Reading the interface of a minibinder for an actinomycete protein

The starting design is a helical minibinder of 86 residues that rests mainly on its third and fifth helices. They lie against a surface made largely of loops on the target, a pyridoxamine 5'-phosphate oxidase N-terminal domain-containing protein from Actinomycetes. All structures and outcomes here are computed predictions, untested by experiment.

Target sequence: MTNWTQFETEAPDLAKAVAARFEAHKHHVLATLRKDGSPRVSGTEIEFYEGALLLGSMVGARKVQDLQRDPRFSLHSNPGHHTMEGGDAKLSGRAEEILGERKQQILAHYPDEIPEAEVFELGLDEVVLTTVDGDHLYVDLWRPGAEVTRFTK

Starting binder sequence: SKLLSLYKQRKYKEAVDYFIEQALNIKEVYSKLGDNKKLIKSYVTGMFAAVLIDDEEKQAKVVELARKYLSKDNFARFIEITTYFI

Co-folded model of the target and the binder:
Amino acid sequence: MTNWTQFETEAPDLAKAVAARFEAHKHHVLATLRKDGSPRVSGTEIEFYEGALLLGSMVGARKVQDLQRDPRFSLHSNPGHHTMEGGDAKLSGRAEEILGERKQQILAHYPDEIPEAEVFELGLDEVVLTTVDGDHLYVDLWRPGAEVTRFTK
Amino acid sequence: SKLLSLYKQRKYKEAVDYFIEQALNIKEVYSKLGDNKKLIKSYVTGMFAAVLIDDEEKQAKVVELARKYLSKDNFARFIEITTYFI
């Protein structure tokens, strides 16, 4: 699994920009796969913790069941304003459930208002950042082991 | 707390029934202690339990009690958590 630390190492400027998009707002959009393969979209929060990008959810939630069955996900940063200030970030990959002592360590740092939850680390297969600068649209693409490719529109 | 213990044991029906019975007492105890976070956690736990047993009537009751007993800000936090963690 490609973690956030590998992304930061391979594409430090892109990782910083993508992190800024996810830190600008609290809530984001998660896509998972239902049992029949149809998409599910749900709201979610995420956390950067010790080199990992984490997702937490209620025990037994439908999005948790989806990820336990088929780990593929897509995550879109908060859509934001129509001017696209700061851009849009999209992550695709596979989620890995965190269990045991590491899960308990992570849960100890969760907001006190949240009861016991399921925790996943989001592994990255592809990262896309879309930004606007003047009259140009830039799309930055990263995949593990590759250099960042920029497309100008 | 007994509510959180029931929840951790996966006794969700018992947890939500306990919460509904004790919602006012829970509010009074944590309001006296000034512990808004534990107050919100208790109400969130009641809602999580109601959702896990798939009981729409009890879900509506938990929301009703949260609206009735929580401050405006605490209710907003309750709604936020139950929206984005469920």
């Amino acid at each position: 699994m490609t973690n956030w630390t590998q992304f930061e190492t391979e594409a430090p400027d892109l990782a910083k920009a993508v992190a800024a998009r996810f830190e600008a707002h609290k809530h984001h959009v998660l896509a998972t796969l239902r049992k029949d393969g149809s998409p599910r979209v749900s709201g979610t929060e995420i956390e950067f913790y010790e080199g990992a990008l984490l997702l937490g959810s209620m025990v037994g939630a439908r999005k948790v069941q989806d990820l336990q069955r088929d780990p593929r996900f897509s995550l879109h940063s908060n859509p934001g304003h129509h001017t696209m200030e700061g851009g849009d970030a999209k992550l695709s990959g596979r989620a890995e459930e965190i269990l045991g002592e590491r899960k308990q360590q992570i849960l100890a740092h969760y907001p006190d208002e949240i009861p016991e939850a399921e925790v996943f680390e989001l592994g990255l297969d592809e990262v896309v950042l879309t930004t606007v600068d003047g009259d140009h649209l830039y799309v930055d693409l990263w995949r593990p082991g590759a250099e960042v490719t920029r497309f100008t529109k | 707390s007994k509510l959180l213990s029931l929840y951790k044991q996966r006794k969700y029906k018992e947890a939500v029934d306990y919460f509904i019975e004790q919602a006012l007492n829970i509010k009074e105890v944590y309001s006296k202690l000034g512990d808004n976070k534990k107050l919100i956690k208790s109400y969130v736990t009641g809602m999580f339990a109601a959702v896990l047993i798939d009981d729409e009537e009890k879900q509506a009751k938990v929301v009703e009690l949260a609206r009735k007993y929580l401050s405006k800000d605490n209710f907003a936090r309750f709604i936020e958590i139950t929206t984005y963690f469920i």

Along the binder's third helix, K37, I40, K41 and V44 meet the target loop carrying D112, E113 and P115, while F48, V51 and L52 gather around the target's M58. On the fifth helix, E80 pairs with the target's K26, and Y84 and F85 lie against short target strands. This design is the first baseline, and each design that improves on the baseline replaces it.

1. What happens with Y to N at position 7? Predicted affinity stays about the same, and the baseline is unchanged. The tyrosine, on the binder's first helix, leans on the target's P115, whereas the shorter asparagine finds no lasting contact. That ring contact appears dispensable in the starting design.

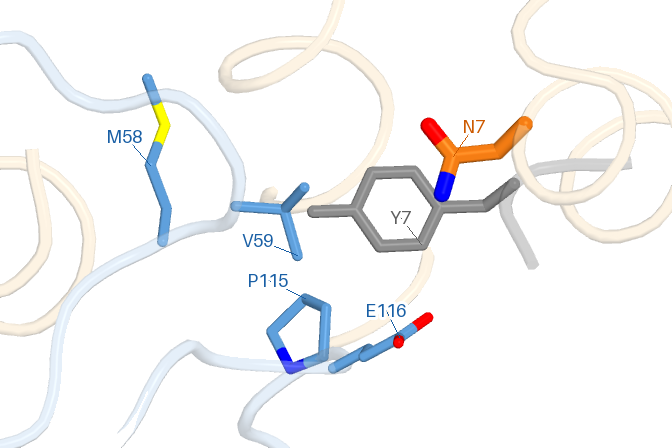
Y to N at position 7 near target M58, V59, P115 and E116, with the old side chain in gray, the new one in orange and the target's residues in blue. Throughout, dashed lines are the polar contacts of just the one model drawn; the text goes by what most predictions agree on, which may be fewer bonds.

2. Does I to T at position 86 make a difference? It is predicted to improve binding, and T86 enters the baseline. The binder's last residue rests against the target's M58 in both versions, so the contacts do not explain the gain. A smaller, more polar side chain may simply suit the end of the chain.

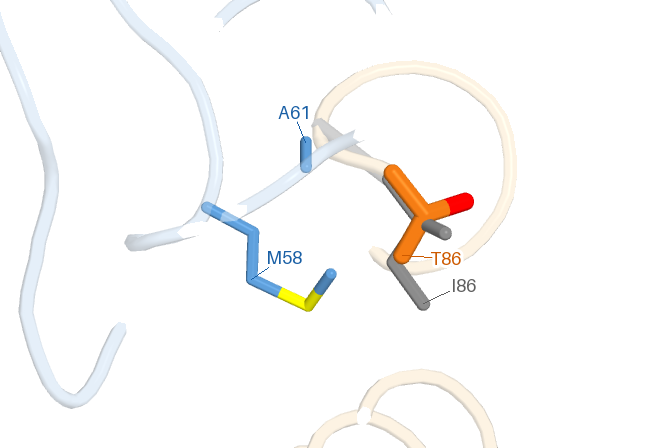
I to T at position 86, beside target M58 and A61.

3. How does K to N at position 37 fare? Computed binding goes down, so K37 stays. This third-helix lysine forms a salt bridge with the target's D112. Asparagine still touches that aspartate but has no charge to pair with it, which probably accounts for the loss.

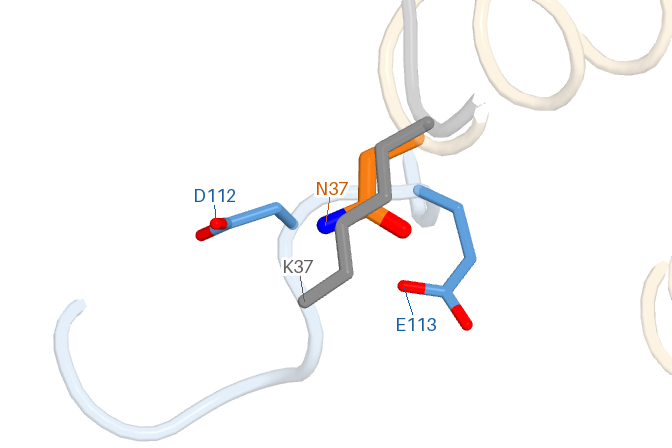
K to N at position 37, with target D112 and E113.

4. What follows from F to I at position 85? The design is expected to be a much weaker binder and is set aside. Near the end of the fifth helix, phenylalanine lies against the target's G56, S57 and I114. Isoleucine keeps I114 and the backbone hydrogen bond with target M58, and it touches target E45, but it loses the contact with G56 and S57, including a backbone hydrogen bond to S57. A side chain that branches so close to the backbone may fit poorly against this strand.

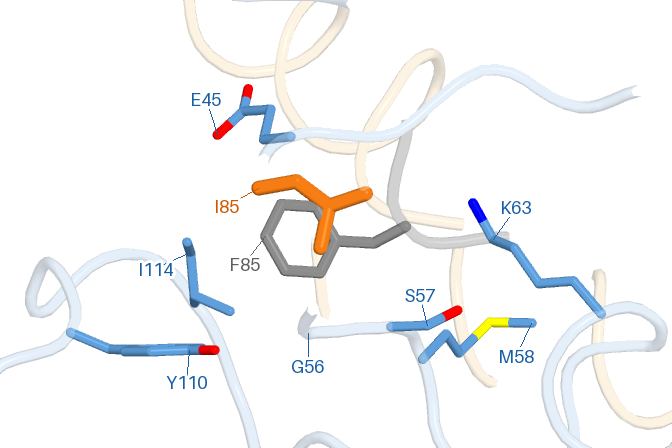
F to I at position 85, among target E45, G56, S57, M58 and I114.

5. What about L to V at position 52 together with D to M at position 54? The pair is predicted to bind more weakly, and neither is kept. The binder's L52 covers the target's M58 and G60, while the shorter valine only grazes M58 and V59. In the adjoining binder loop, methionine gives up the salt bridge from D54 to the target's R62. Either loss could be responsible.

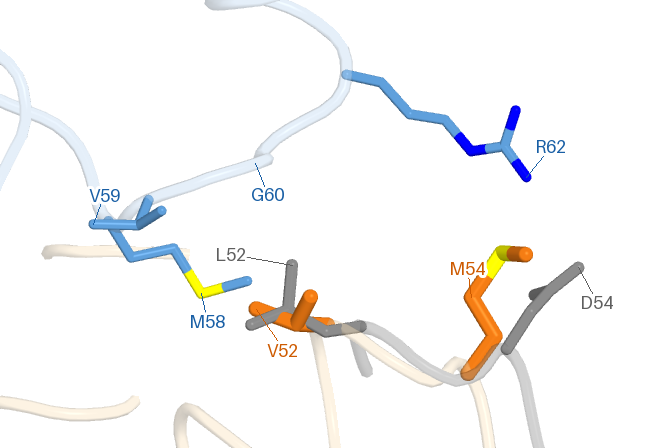
L to V at position 52 and D to M at position 54, facing target M58, V59, G60 and R62.

6. Which way does E to H at position 80 move the prediction? Predicted affinity decreases, leaving the baseline as it is. The binder's glutamate makes a salt bridge with the target's K26 and a hydrogen bond to its H27, although it sits near the like charge of target E45. Histidine removes that repulsion and hydrogen bonds to both H27 and E45, but it lets go of K26. The charge pair seems to be worth more than what replaces it.

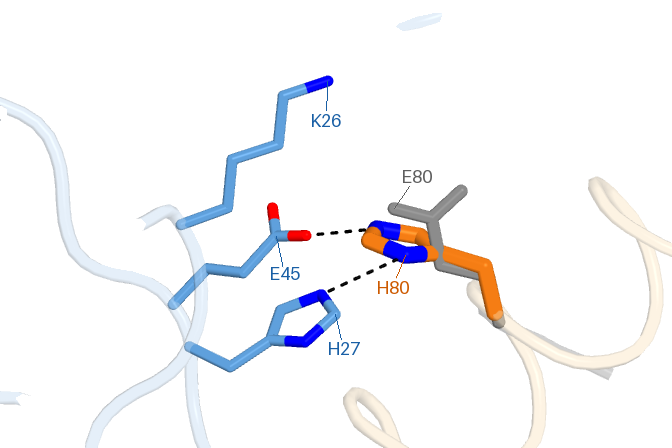
E to H at position 80, with target K26, H27 and E45.

7. What comes of combining K to Y at position 41 with E to Y at position 80? Computed binding goes down sharply, and both are discarded. In the baseline, K41 lies along the target's E113 and P115, and E80 pairs with the target's K26. The new design cannot be placed on the target with confidence, so there are no reliable new contacts to read, and this result alone cannot divide the blame.

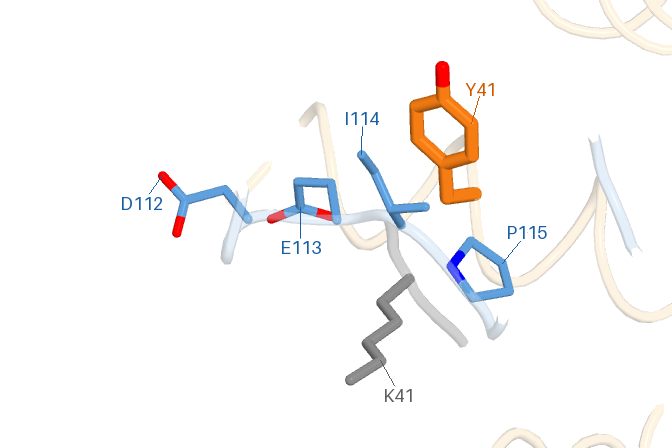
K to Y at position 41, by target D112, E113, I114 and P115.

8. And E to Y at position 80 on its own? This design is predicted to bind far more weakly, so E80 remains. Tyrosine touches the target's K26, H27 and E45 and hydrogen bonds to E45, but the salt bridge to K26 and the hydrogen bond to H27 are gone. As with histidine, losing the negative charge is a likely cause, and the missing bond to H27 may deepen the loss. A large drop evidently needs no change at binder position 41.

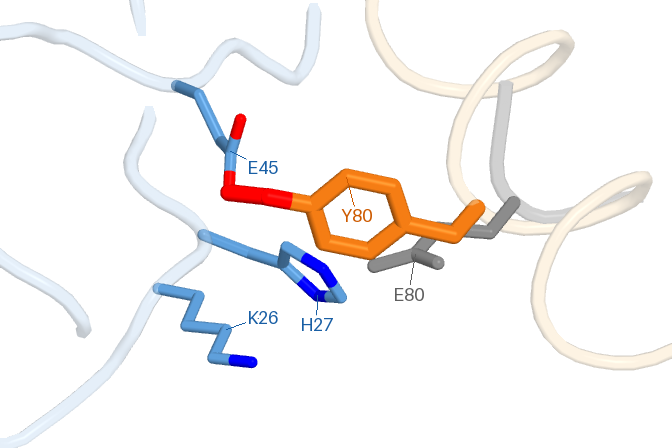
E to Y at position 80, alongside target K26, H27 and E45.

9. How does the design respond to K to R at position 11 and F to Q at position 85? It is expected to be a much stronger binder and becomes the baseline, with both substitutions carried forward. Binder position 11, in a loop, has no persistent target contact as either residue. Q85 no longer presses against the target's G56 and S57, yet it keeps the backbone hydrogen bonds with S57 and M58 and the contact with I114. A flexible, polar side chain may suit a site lined with backbone groups, but the contacts offer no clear reason for so large a gain, and neither substitution is tested alone.

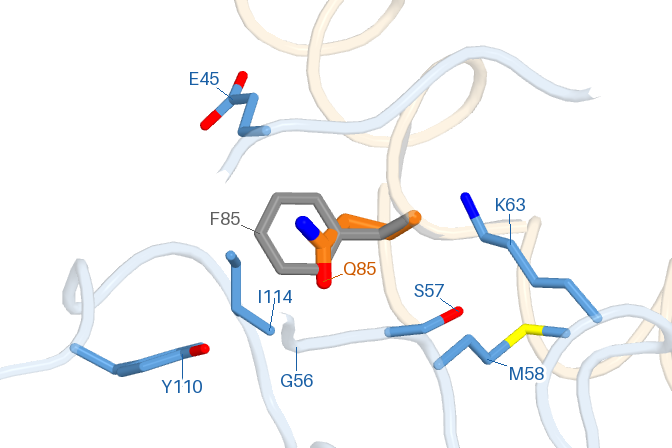
F to Q at position 85, amid target G56, S57, M58 and I114.

10. Where do Y to D at position 12 and D to N at position 54 lead? Predicted affinity decreases steeply, and the baseline holds. Asparagine is close to aspartate in shape but neutral, and the salt bridge with the target's R62 dwindles to a faint touch. Position 12, on the binder's second helix, has no steady target contact before or after, though replacing its ring with a charge could disturb the fold. The binder also loses the contact of Y7 with target P115 and a salt bridge from R10 to target E116, so several causes are possible.

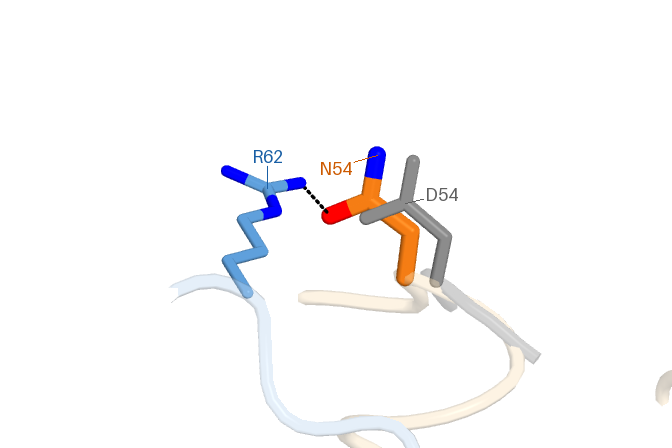
D to N at position 54, opposite target R62.

11. What is the effect of R to Y at position 10 with F to I at position 48? Together they are predicted to impair binding, and they are not adopted. Tyrosine in the binder loop drops the arginine's salt bridge to the target's E116. F48 spans the target's M58 and P115, whereas isoleucine meets M58 and V59 and no longer reaches the proline. Other contacts shift too: the binder's Y7 gains a hydrogen bond to E116, while its K37 loses the salt bridge to target D112. The cost cannot be assigned to one substitution.

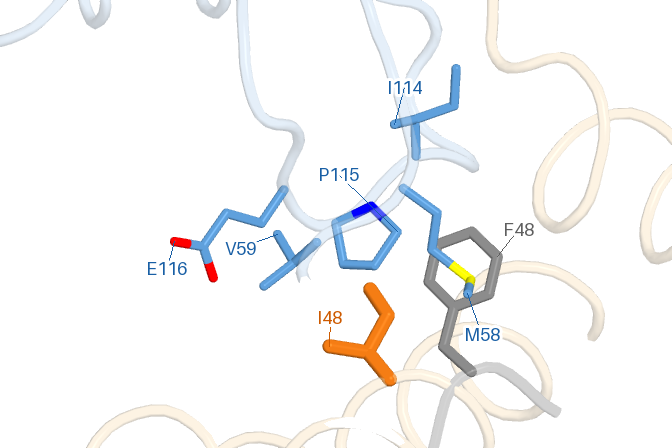
F to I at position 48, with target M58, V59, I114, P115 and E116.

12. Do K to D at position 8 and V to N at position 44 change anything? Computed binding goes down a long way, so both are left behind. The binder's K8 only brushes the target's P115 and E116, but aspartate there puts a negative charge near that glutamate. N44 sits against P115 more fully than valine does, bringing a polar amide to a nonpolar ring. Both pairings look unfavorable, and the salt bridge from binder K37 to target D112 also disappears.

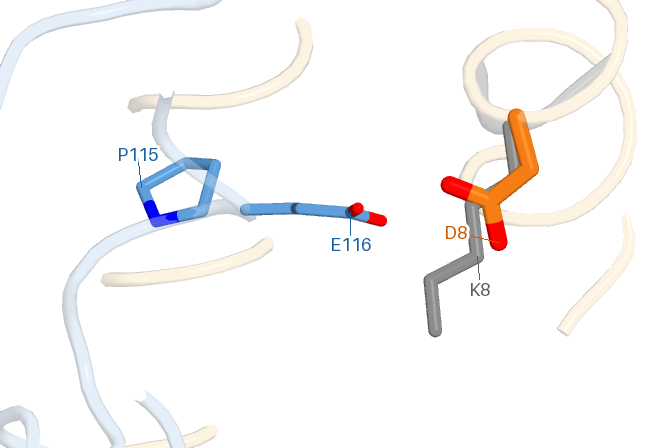
K to D at position 8, near target P115 and E116.

13. What does Y to N at position 84 do? The design is predicted to bind much more weakly, and Y84 is retained. The tyrosine lies across the target's H27, G43 and T44. Asparagine keeps the backbone hydrogen bond to target K63, adds hydrogen bonds to H27 and the backbone of T44, and trades G43 for target E45. The binder's Q85 gains hydrogen bonds as well. These additions apparently cannot replace the broad surface of an aromatic ring, perhaps because polar groups must shed water to form them.

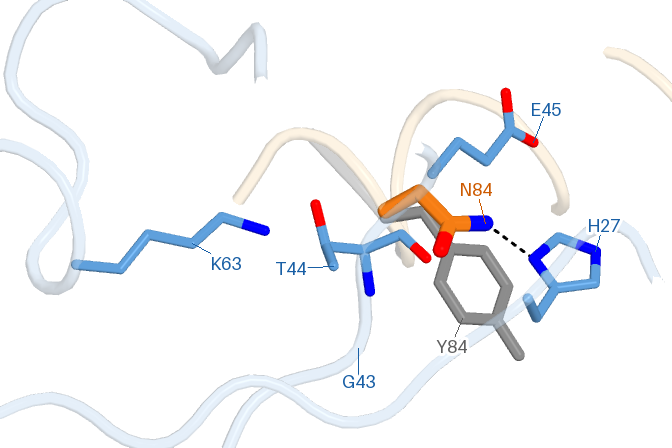
Y to N at position 84, against target H27, G43, T44, E45 and K63.

14. How do Q to L at position 85 and T to L at position 86 compare with the baseline? They are predicted to impair binding severely and are dropped. L85 preserves the backbone hydrogen bonds with the target's S57 and M58, and L86 still rests on M58, so the local contacts explain little. Farther away, the salt bridge from binder R10 to target E116 is lost. Read alongside designs 2 and 9, the result suggests that this end of the binder is better polar than hydrophobic.

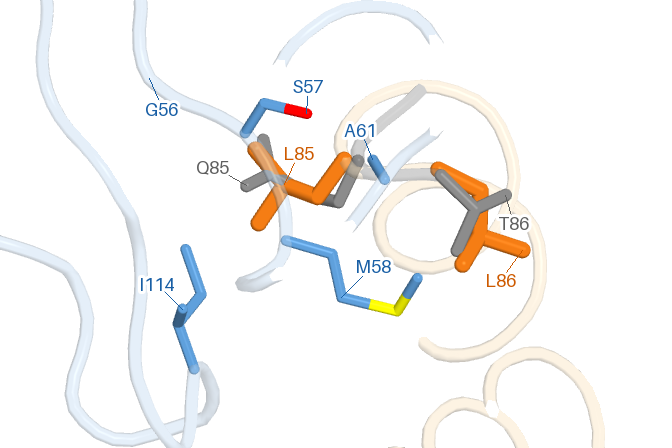
Q to L at position 85 and T to L at position 86, by target G56, S57, M58, A61 and I114.

15. Does I to L at position 81 matter? Predicted affinity decreases greatly, and the baseline keeps I81. Both isomers touch the target's E113 and I114 from the fifth helix. Elsewhere, however, the binder's D54 loses its salt bridge to target R62, its K37 leaves target E113 and its Y84 leaves target T44. Moving the branch point of this side chain may alter how the whole binder is seated.

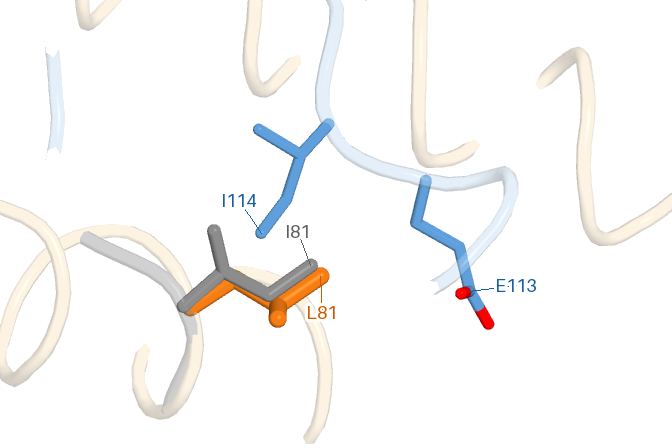
I to L at position 81, next to target E113 and I114.

16. What results from L to F at position 52 plus D to E at position 54? Computed binding is essentially level, so the baseline stays with L52 and D54. Phenylalanine covers the target's M58 and G60 as leucine does, and glutamate maintains the salt bridge with the target's R62. This edge of the interface seems to accept larger side chains that preserve the hydrophobic contact and the charge.

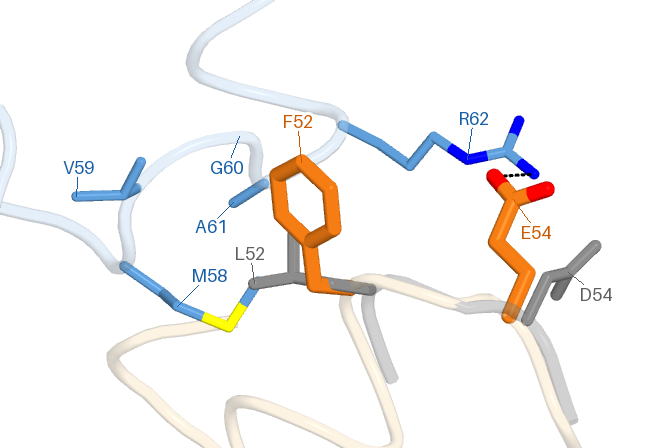
L to F at position 52 and D to E at position 54, along the target stretch from M58 to R62.

17. How does T to S at position 45 fare when joined by D to M at position 54? The design is expected to be a far weaker binder and is not carried forward. Either residue at binder position 45 only skims the target's P115, while methionine cannot form the salt bridge to target R62. The binder's K37 also loses its charge pairing with target D112, and its V51 comes away from target M58. Every design that removes the acid at position 54 is predicted to bind more weakly, which points to that charge, although each carries a second substitution.

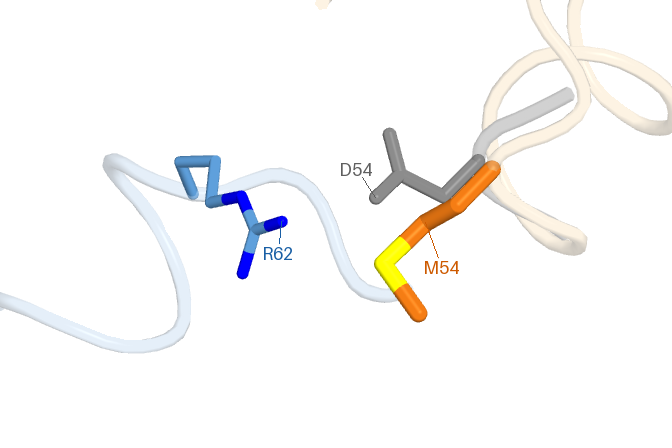
D to M at position 54, with target R62.

18. What about K to H at position 41 and F to L at position 48? Computed binding goes down markedly, and the baseline stands. H41 still meets the target's E113 and P115, and L48 still meets its M58 and P115, so their own partners do not explain the drop. The binder's R10 and K37, however, lose their salt bridges to target E116 and D112. The shorter side chains may hold this target loop differently, though their separate effects are unknown.

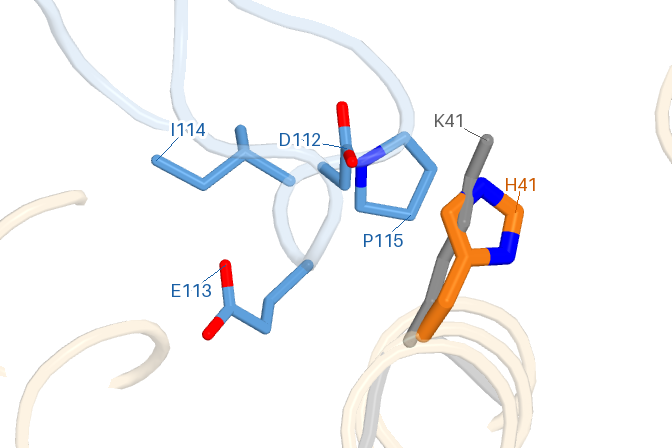
K to H at position 41, beside target D112, E113, I114 and P115.

19. What happens when L to F at position 52 accompanies I to K at position 81? The design is predicted to bind far more weakly, and neither substitution is kept. Its placement on the target is too uncertain to describe new contacts. Since F52 is tolerated in design 16, suspicion falls on the lysine, which puts a charge where the binder's I81 meets the target's E113 and nonpolar I114. A nearby acid does not necessarily make a site suitable for lysine.

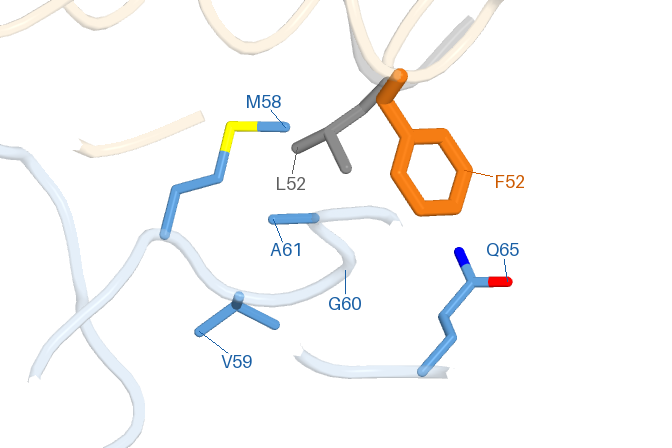
L to F at position 52, near target M58, V59, G60, A61 and Q65.

The best design overall is design 9, which is predicted to bind much more tightly than the start and has a confidently modelled interface. It carries K to R at position 11, F to Q at position 85 and I to T at position 86.

Final binder sequence: SKLLSLYKQRRYKEAVDYFIEQALNIKEVYSKLGDNKKLIKSYVTGMFAAVLIDDEEKQAKVVELARKYLSKDNFARFIEITTYQT

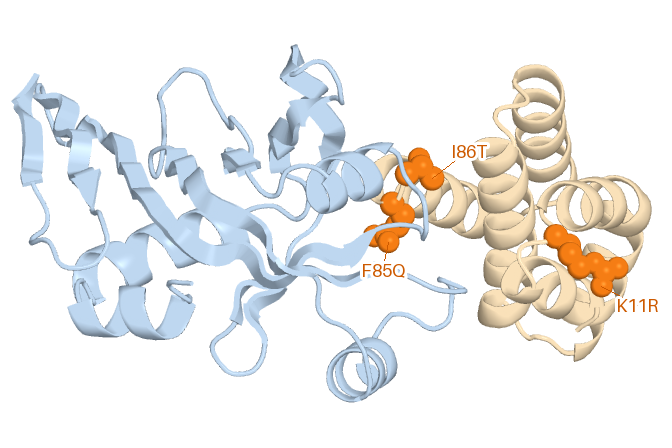
The whole final complex, with the target in pale blue, the binder in pale orange and the side chains that differ from the start as orange spheres.

The predictions favor a binder that answers this target's charges. The clearest cases are an acid at position 80 for target K26 and a base at position 37 for target D112. Paired substitutions also support an acid at position 54 for target R62 and a base at position 10 for target E116.

For packing, they favor an aromatic ring at binder position 84 and isoleucine at position 81, and, less certainly, phenylalanine at position 48 and a sizeable hydrophobic residue at position 52 around target M58. The binder's end does best with polar residues, Q85 and T86, and with its backbone hydrogen bonds to target S57 and M58 intact. The changes to avoid are neutralizing the salt bridges, placing an acid near target E116, putting isoleucine at position 85, trading the ring at position 84 for extra hydrogen bonds, and reshaping position 81, even with a residue as similar as leucine.